Target, a DUF3253 domain-containing protein from Alphaproteobacteria: MQKQSDNAVIDRTIMALLATLESGKSLDPTLVARQIAGPDEQKWRLVMKPIRARAIALAHDESLVILRKGKPADPDNFKGLYRLGPVE
Binder at the start, a nanobody of 114 residues: DVQLQESGGGLVQAGGSLRLSCAASGSISSLIFMGWWRQAPGKEREFVARIDRFDVIRLADSVKGRFTISIDSAENTLALQMNRLKPEDTAVYYCFARTSGRYWGQGTQVTVSS

The predicted pose of the binder on its target:
Amino acid sequence: MQKQSDNAVIDRTIMALLATLESGKSLDPTLVARQIAGPDEQKWRLVMKPIRARAIALAHDESLVILRKGKPADPDNFKGLYRLGPVE
Amino acid sequence: DVQLQESGGGLVQAGGSLRLSCAASGSISSLIFMGWWRQAPGKEREFVARIDRFDVIRLADSVKGRFTISIDSAENTLALQMNRLKPEDTAVYYCFARTSGRYWGQGTQVTVSS
């Protein structure tokens, strides 16, 4: 189970990376993982599930939008590859 | 419940500066983010700037380099410093707060004349 302090790190990383995006762009969640855990895939893959969980929580807070194939997805019901978008 | 009160609007010449303030009161311990939206006559309300609980700032492209957003957590006051104002910045500016709920201020008019 991820500690609460780890959640704050994930949230901050997601939101900081989203803030650097040009208009109309989206964020690859693997970039978030690499930022947190470094370039070693065996290590950054381990934070992908926690990242997804925080992305869902942040989407419910209207802090970001989860995107599938460029379209907003239901944070409670999506599968497969996704990206993260800023909200206004 | 959260109450938001904007102030600092007014008439200013193009190229001038104006500072908006938004005093927040009530149940703000669970604040997620605050920000500013604006609405010009005949247009939809549009995003201007926001700052979240991690102090991460996002600005609309149209105001980058001209506007600065900040929050004074001791006074629970959100500020928007608007520099190099243009006539297209003319709008009613609304303060917004996101907690478990969504709260809007009443708005303050900004008019930029040439």

Residues are numbered sequentially along each chain shown, so these are not standard antibody numbers. The binder's site on the target combines helical residues (A8, D11, R12, M15, A16, L18, A19, R54, L58, H60, D61) with loop residues (S23, E62, S63, and P86, V87 and E88 at the chain's end). It offers an acidic area around D11, D61 and E62, and a greasier one around M15, A19 and P86. In the starting pose, binder R53 forms a salt bridge with D11, R98 and R102 both pair with E62, F54 lies over D11 and R12, V56 rests on M15 and A16, and R58 sits against P86. I32 covers target D61, while the framework residues W37 and F47 lean on E88.

Structures and outcomes alike are computed, not measured: the effects described here are a structural model's likely but unverified predictions, and whether any of these designs really binds is unknown. Each round applies one or more mutations to the best design so far, called the reference.

Q: R102 is in CDR3, facing the target's E62. What's the verdict on R102H?

A: Favourable: binding is predicted to improve, and R102H joins the reference. The arginine's salt bridge with E62 gives way to a hydrogen bond from H102 to the same residue. Perhaps the smaller side chain is enough here because R98 already supplies a full positive charge to E62, though the contacts don't settle the matter.

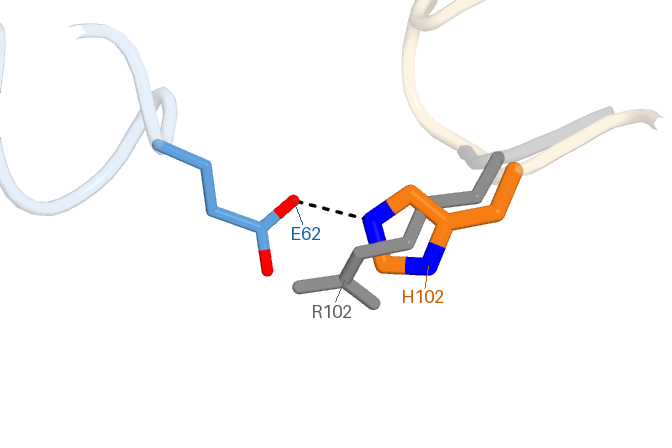
R102H in close-up, with the old side chain in gray, the new one in orange and the target's E62 in blue. Here and below, any dashes link polar atoms that lie close in one sampled model; the description keeps to bonds found in a majority of the models.

Q: R53 is in CDR2, beside an acidic stretch of the target's helices. I would appreciate it if you could let me know whether the R53Y substitution tends to improve or spoil binding to the target.

A: It is predicted to spoil it, and badly, so the reference stands. In the reference, R53 makes salt bridges with the target's D11 and D61, despite sitting close to the like-charged R54. With Y53 the model finds no placement it trusts. A likely reason is charge: tyrosine is neutral and cannot replace either salt bridge.

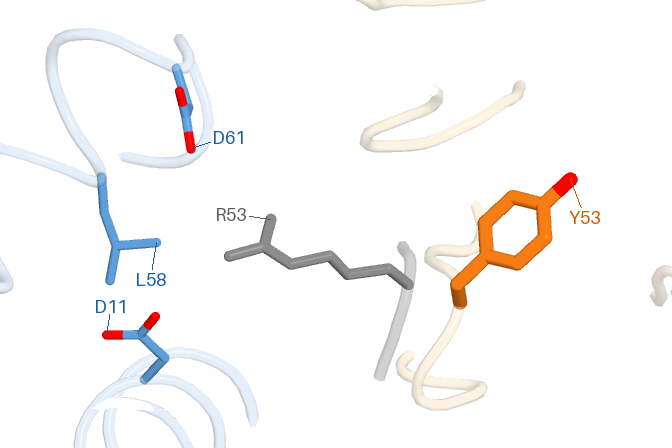
R53Y laid onto the earlier design's pose, with the target's D11, L58 and D61.

Q: R50 opens CDR2 and reaches toward the target's loop at E62. How does R50L alter the way the binder recognises the target?

A: Recognition is predicted to worsen, by a clear margin, and the mutation is dropped. R50 hydrogen-bonds to the backbone of E62. L50 cannot, and is left just grazing the target's V87. Nearby, the binder's own D61 now bonds to the backbone of the target's S23 instead of its side chain. The probable cost is a polar contact exchanged for almost nothing.

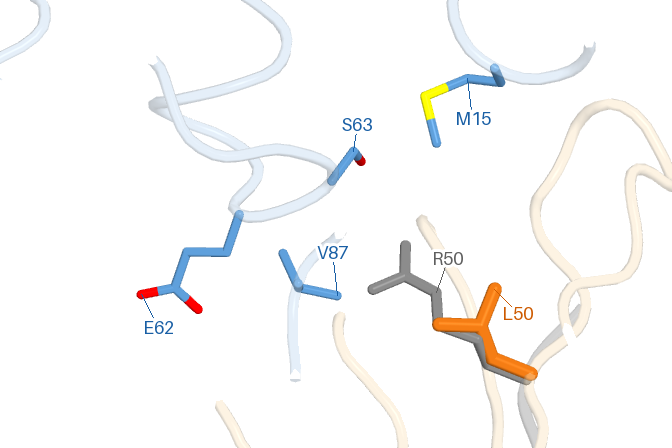
R50L in close-up, with the target's M15, E62, S63 and V87.

Q: I32, in CDR1, rests against the target's D61. Is binding better after I32D, or not?

A: Not. It's predicted to be much worse, and the reference is unchanged. I32 covers target D61 with a greasy side chain, whereas D32 would bring a negative charge to a residue that already carries one. Repulsion is the natural inference, and the model no longer commits to a pose.

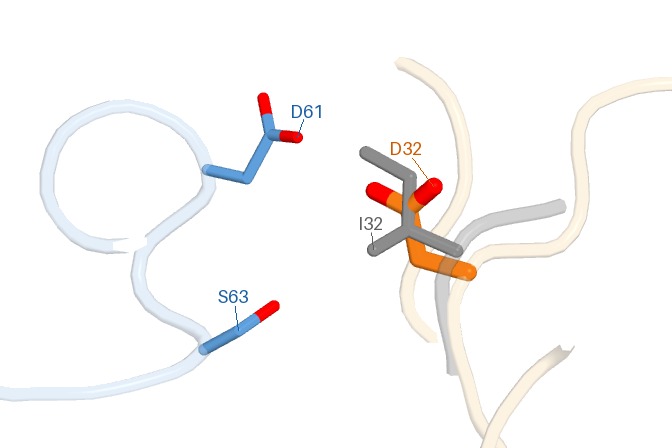
I32D in close-up, with the target's D61 and S63.

Q: Back at R53, with its salt bridges to the target's D11 and D61, is the R53M variant a poorer binder of the target than the running best?

A: Yes, a far poorer binder by prediction, so R53 stays. Methionine is long and flexible but uncharged, and the model again loses confidence in how the binder sits. As with tyrosine at this position, the missing positive charge is the simplest explanation.

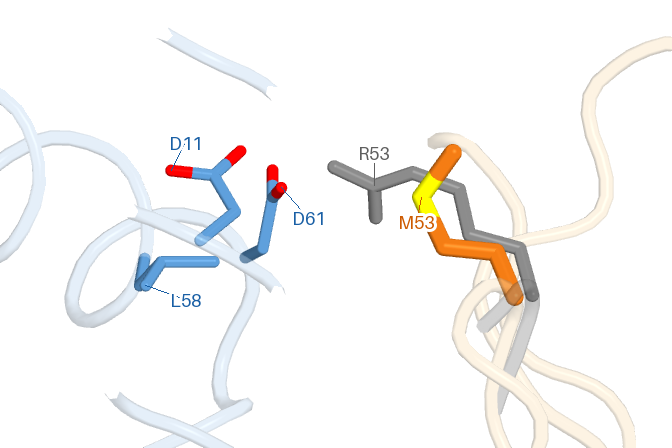
R53M laid onto the earlier design's pose, with the target's D11, L58 and D61.

Q: Two aromatics change together: F33 in CDR1, which lightly brushes the target's D61 and E62, and F54 in CDR2, which lies over D11 and R12. What's the verdict on F33L+F54I?

A: Unfavourable, with binding predicted to be far weaker; neither mutation is kept. No reliable pose remains for either new side chain. Both replacements are greasy but smaller and not aromatic, so lost contact area may be to blame. F54 had the larger contact to lose, but the round cannot divide the damage between the two.

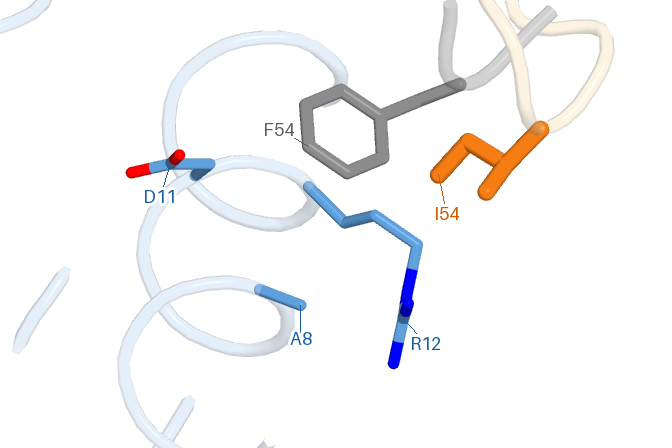
F54I, from the round F33L+F54I, with the target's A8, D11 and R12.

Q: F54 comes up again, now paired with V56, its CDR2 neighbour that rests on the target's M15. I would appreciate it if you could let me know whether the F54Y+V56Q substitution tends to improve or spoil binding to the target.

A: It is expected to spoil it severely, and the reference carries on as before. Tyrosine keeps the aromatic ring and adds a hydroxyl; glutamine puts a polar group where a greasy one met M15. That second swap looks the less suitable chemically, but the mutations came together and the model gives no dependable pose, so the blame stays shared.

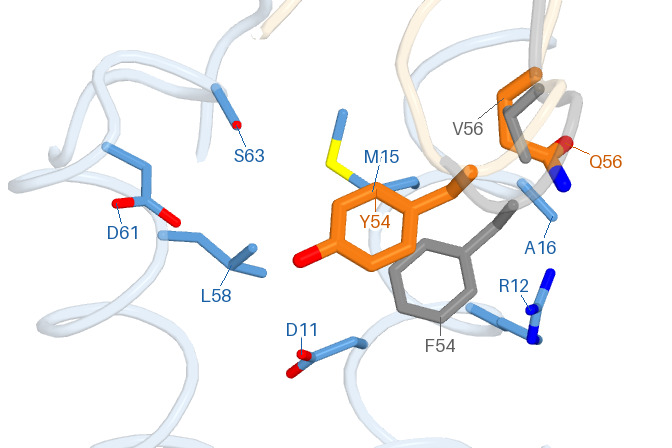
F54Y+V56Q in close-up, with the target's D11, R12, M15, A16, L58, D61 and S63.

Q: V56 is paired this time with R58, the CDR2 residue set against the target's P86. How does V56I+R58H alter the way the binder recognises the target?

A: Recognition is predicted to improve, and both mutations enter the reference. I56 covers A16 as well as M15, while H58 touches P86 only lightly where R58 had packed against it. Elsewhere, R98 gains a hydrogen bond to the backbone of target D61, W37 lets go of E88, and R53 keeps D11 but gives up target D61. The bulkier isoleucine filling its greasy spot is a plausible source of the gain, though the round doesn't isolate it.

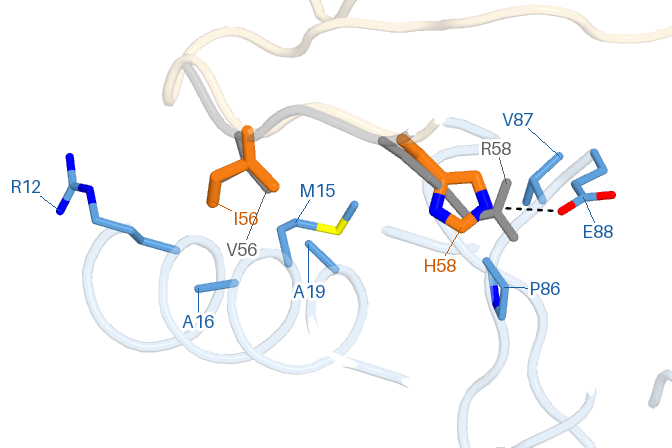
V56I+R58H in close-up, with the target's R12, M15, A16, A19, P86, V87 and E88.

Q: R50 still hydrogen-bonds to the backbone of the target's E62. Is binding better after R50A, or not?

A: Not. The model expects it to be far worse, and R50 is retained. Alanine removes nearly the whole side chain, and with it any means of making that bond. The pose becomes uncertain, which fits the loss of a polar anchor.

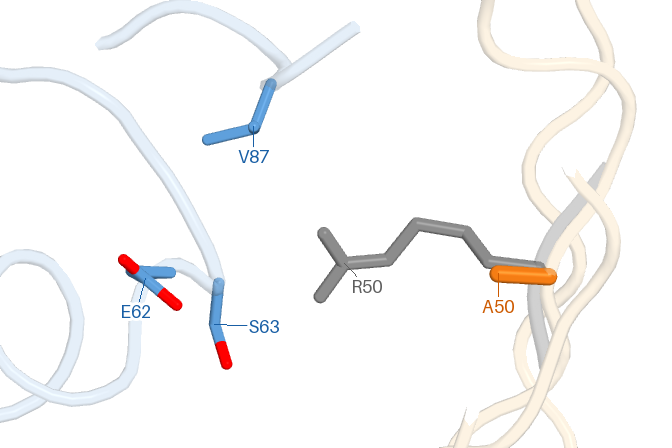
R50A laid onto the earlier design's pose, with the target's E62, S63 and V87.

Q: Is the R50I variant, with a branched greasy side chain at that same CDR2 position, a poorer binder of the target than the running best?

A: Yes, much poorer by prediction, and it is set aside. Isoleucine restores bulk that alanine lacks but still cannot hydrogen-bond to the backbone of E62. Once more no trustworthy pose emerges, so bulk alone does not seem to be what this position needs.

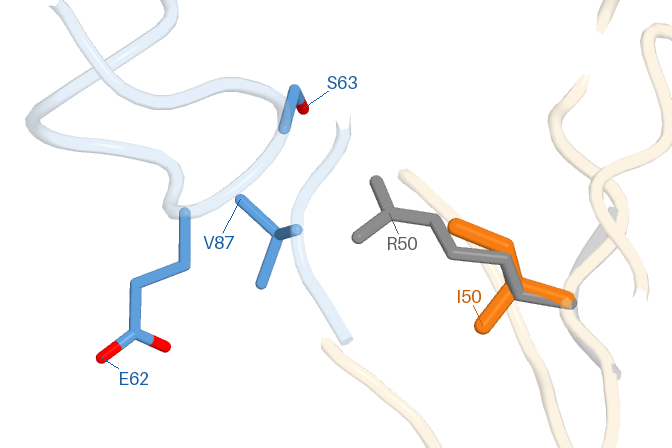
R50I laid onto the earlier design's pose, with the target's E62, S63 and V87.

Q: Two arginines become lysines: R53, paired with the target's D11, and R98 in CDR3, which bridges to E62 and hydrogen-bonds to the backbone of H60 and D61. What's the verdict on R53K+R98K?

A: Unfavourable, with weaker binding predicted, so both arginines stay. K53 holds no lasting contact with the target, and K98 only lies against E62, its hydrogen bonds gone. H58 gains some contact with E88, evidently too little to compensate. Both positive charges survive, so charge alone seems insufficient; arginine's broader hydrogen-bonding group may matter at one site or both.

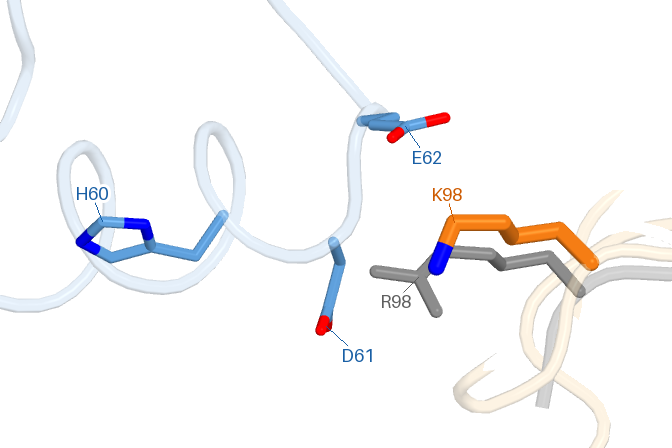
R98K, from the round R53K+R98K, with the target's H60, D61 and E62.

Q: R50 changes alongside I56, which covers the target's M15 and A16. I would appreciate it if you could let me know whether the R50Y+I56D substitution tends to improve or spoil binding to the target.

A: It is predicted to spoil it heavily, and the reference is kept. The binder settles into a different pose, in which Y50 hydrogen-bonds to the backbone of R12 and packs against A16, while D56 finds no stable partner. A charged aspartate is a poor match for the greasy surface that I56 covered, but with two mutations and a shifted pose, the share of each is unknown.

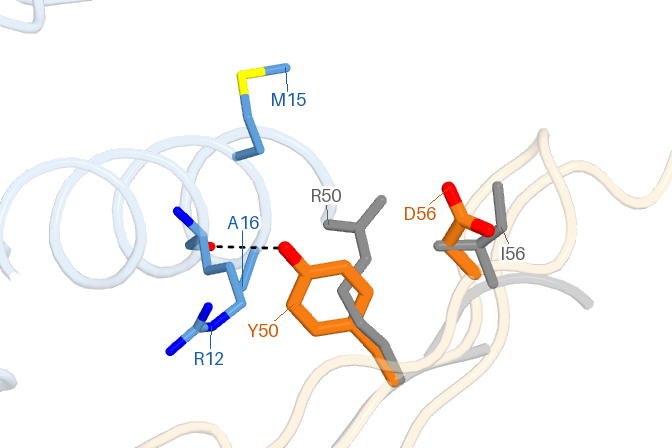
R50Y+I56D, with the old binder laid onto the new pose and the target's R12, M15 and A16.

Q: R50E reverses the charge at the CDR2 position that bonds to the backbone of E62. How does it alter the way the binder recognises the target?

A: Recognition is predicted to worsen greatly, and R50 remains. Glutamate can form hydrogen bonds, but here it would put a negative charge near the target's own E62. Repulsion is a reasonable inference, and the model cannot place the variant with confidence.

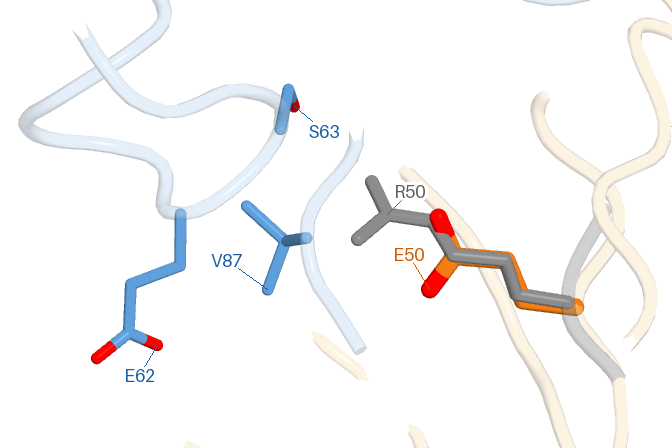
R50E laid onto the earlier design's pose, with the target's E62, S63 and V87.

Q: H58, in CDR2, only skims the target's P86. Is binding better after H58F, or not?

A: Better, yes, by prediction, and F58 joins the reference. The phenylalanine packs against M15, L18, A19 and P86, a far broader contact than histidine had. R50 also moves its hydrogen bond from the backbone of E62 to that of S63. A large, greasy aromatic on a mostly greasy patch is the likely reason.

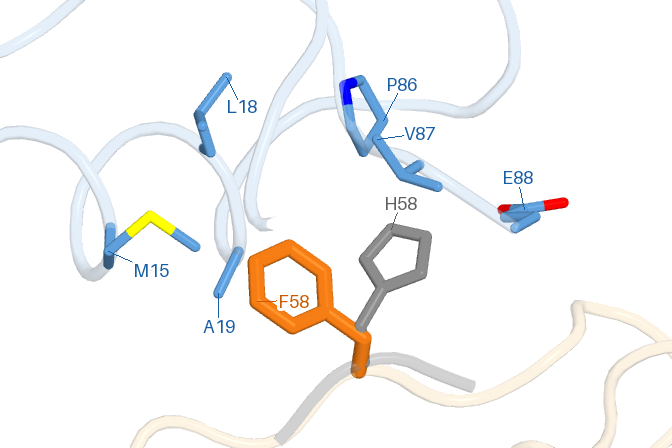
H58F in close-up, with the target's M15, L18, A19, P86, V87 and E88.

Q: F54, over D11 and R12, and F58, on its greasy patch, change together. Is the F54Y+F58R variant a poorer binder of the target than the running best?

A: Yes, a poorer binder by prediction, so both phenylalanines stay. Yet there are new contacts: Y54 adds A8 and a hydrogen bond to D11, and R58 bridges to E88, bonds to the backbone of L18 and L21, and still packs on P86. Against that, F58's contacts with M15 and A19 go, R50 loses its bond to S63, the binder's D61 loses its bond to the target's S23, and R53 switches from D11 to target D61. The greasy packing may have been worth more than the added polar contacts, but the pair isn't separated.

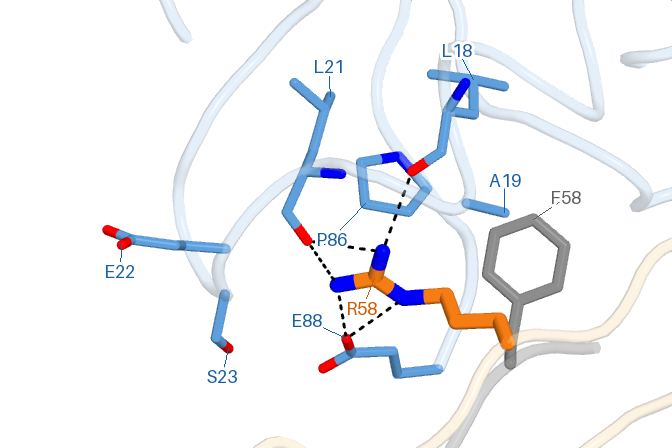
F58R, from the round F54Y+F58R, with the target's L18, A19, L21, E22, S23, P86 and E88.

Q: R50 now hydrogen-bonds to the backbone of the target's S63. What's the verdict on R50M?

A: Unfavourable, with much weaker binding predicted, and the reference is unchanged. Methionine is long and flexible like arginine, but cannot make that hydrogen bond, and confidence in the pose disappears. Length without polarity appears not to be enough.

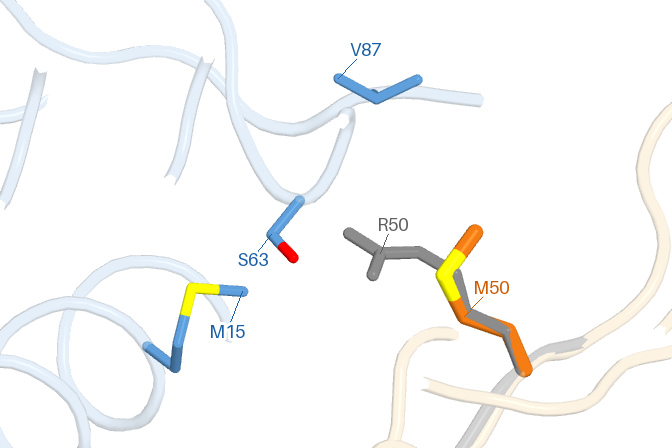
R50M laid onto the earlier design's pose, with the target's M15, S63 and V87.

The best design overall is therefore the reference after H58F. It differs from the start by V56I, R58F and R102H, and is predicted to bind far better, with a confident interface: DVQLQESGGGLVQAGGSLRLSCAASGSISSLIFMGWWRQAPGKEREFVARIDRFDIIFLADSVKGRFTISIDSAENTLALQMNRLKPEDTAVYYCFARTSGHYWGQGTQVTVSS

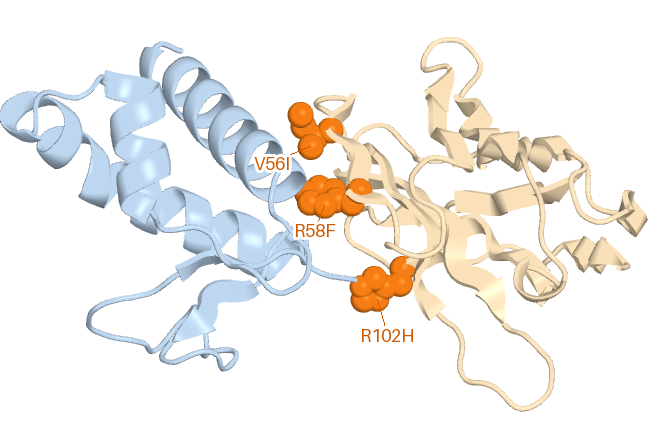
The whole final complex, with the target in pale blue, the binder in pale orange and the side chains that differ from the start as orange spheres.

Q: What does this target want from a binder?

A: The predictions favor arginine at the polar anchor points. At 50 it hydrogen-bonds to the loop backbone at E62 or S63, and every replacement tried alone, whether greasy or acidic, is predicted to weaken binding. At 53 it meets the acidic D11, and neutral side chains fare badly. Lysine looks no safer at 53 or 98, though those two were only swapped together. At 102, histidine bonded to E62 is preferred to arginine.

Between these anchors, the helix surface around M15 favors greasy bulk: phenylalanine at 58, the clearest case, and probably isoleucine at 56, whose gain arrived with a second mutation. Phenylalanine at 54 looks worth keeping, though its replacements were never tested alone. At 32, a greasy residue suits target D61 far better than an acidic one. Above all, the predictions advise against placing negative charge beside D61 or E62, and against giving up the arginine at 50 for bulk or length alone.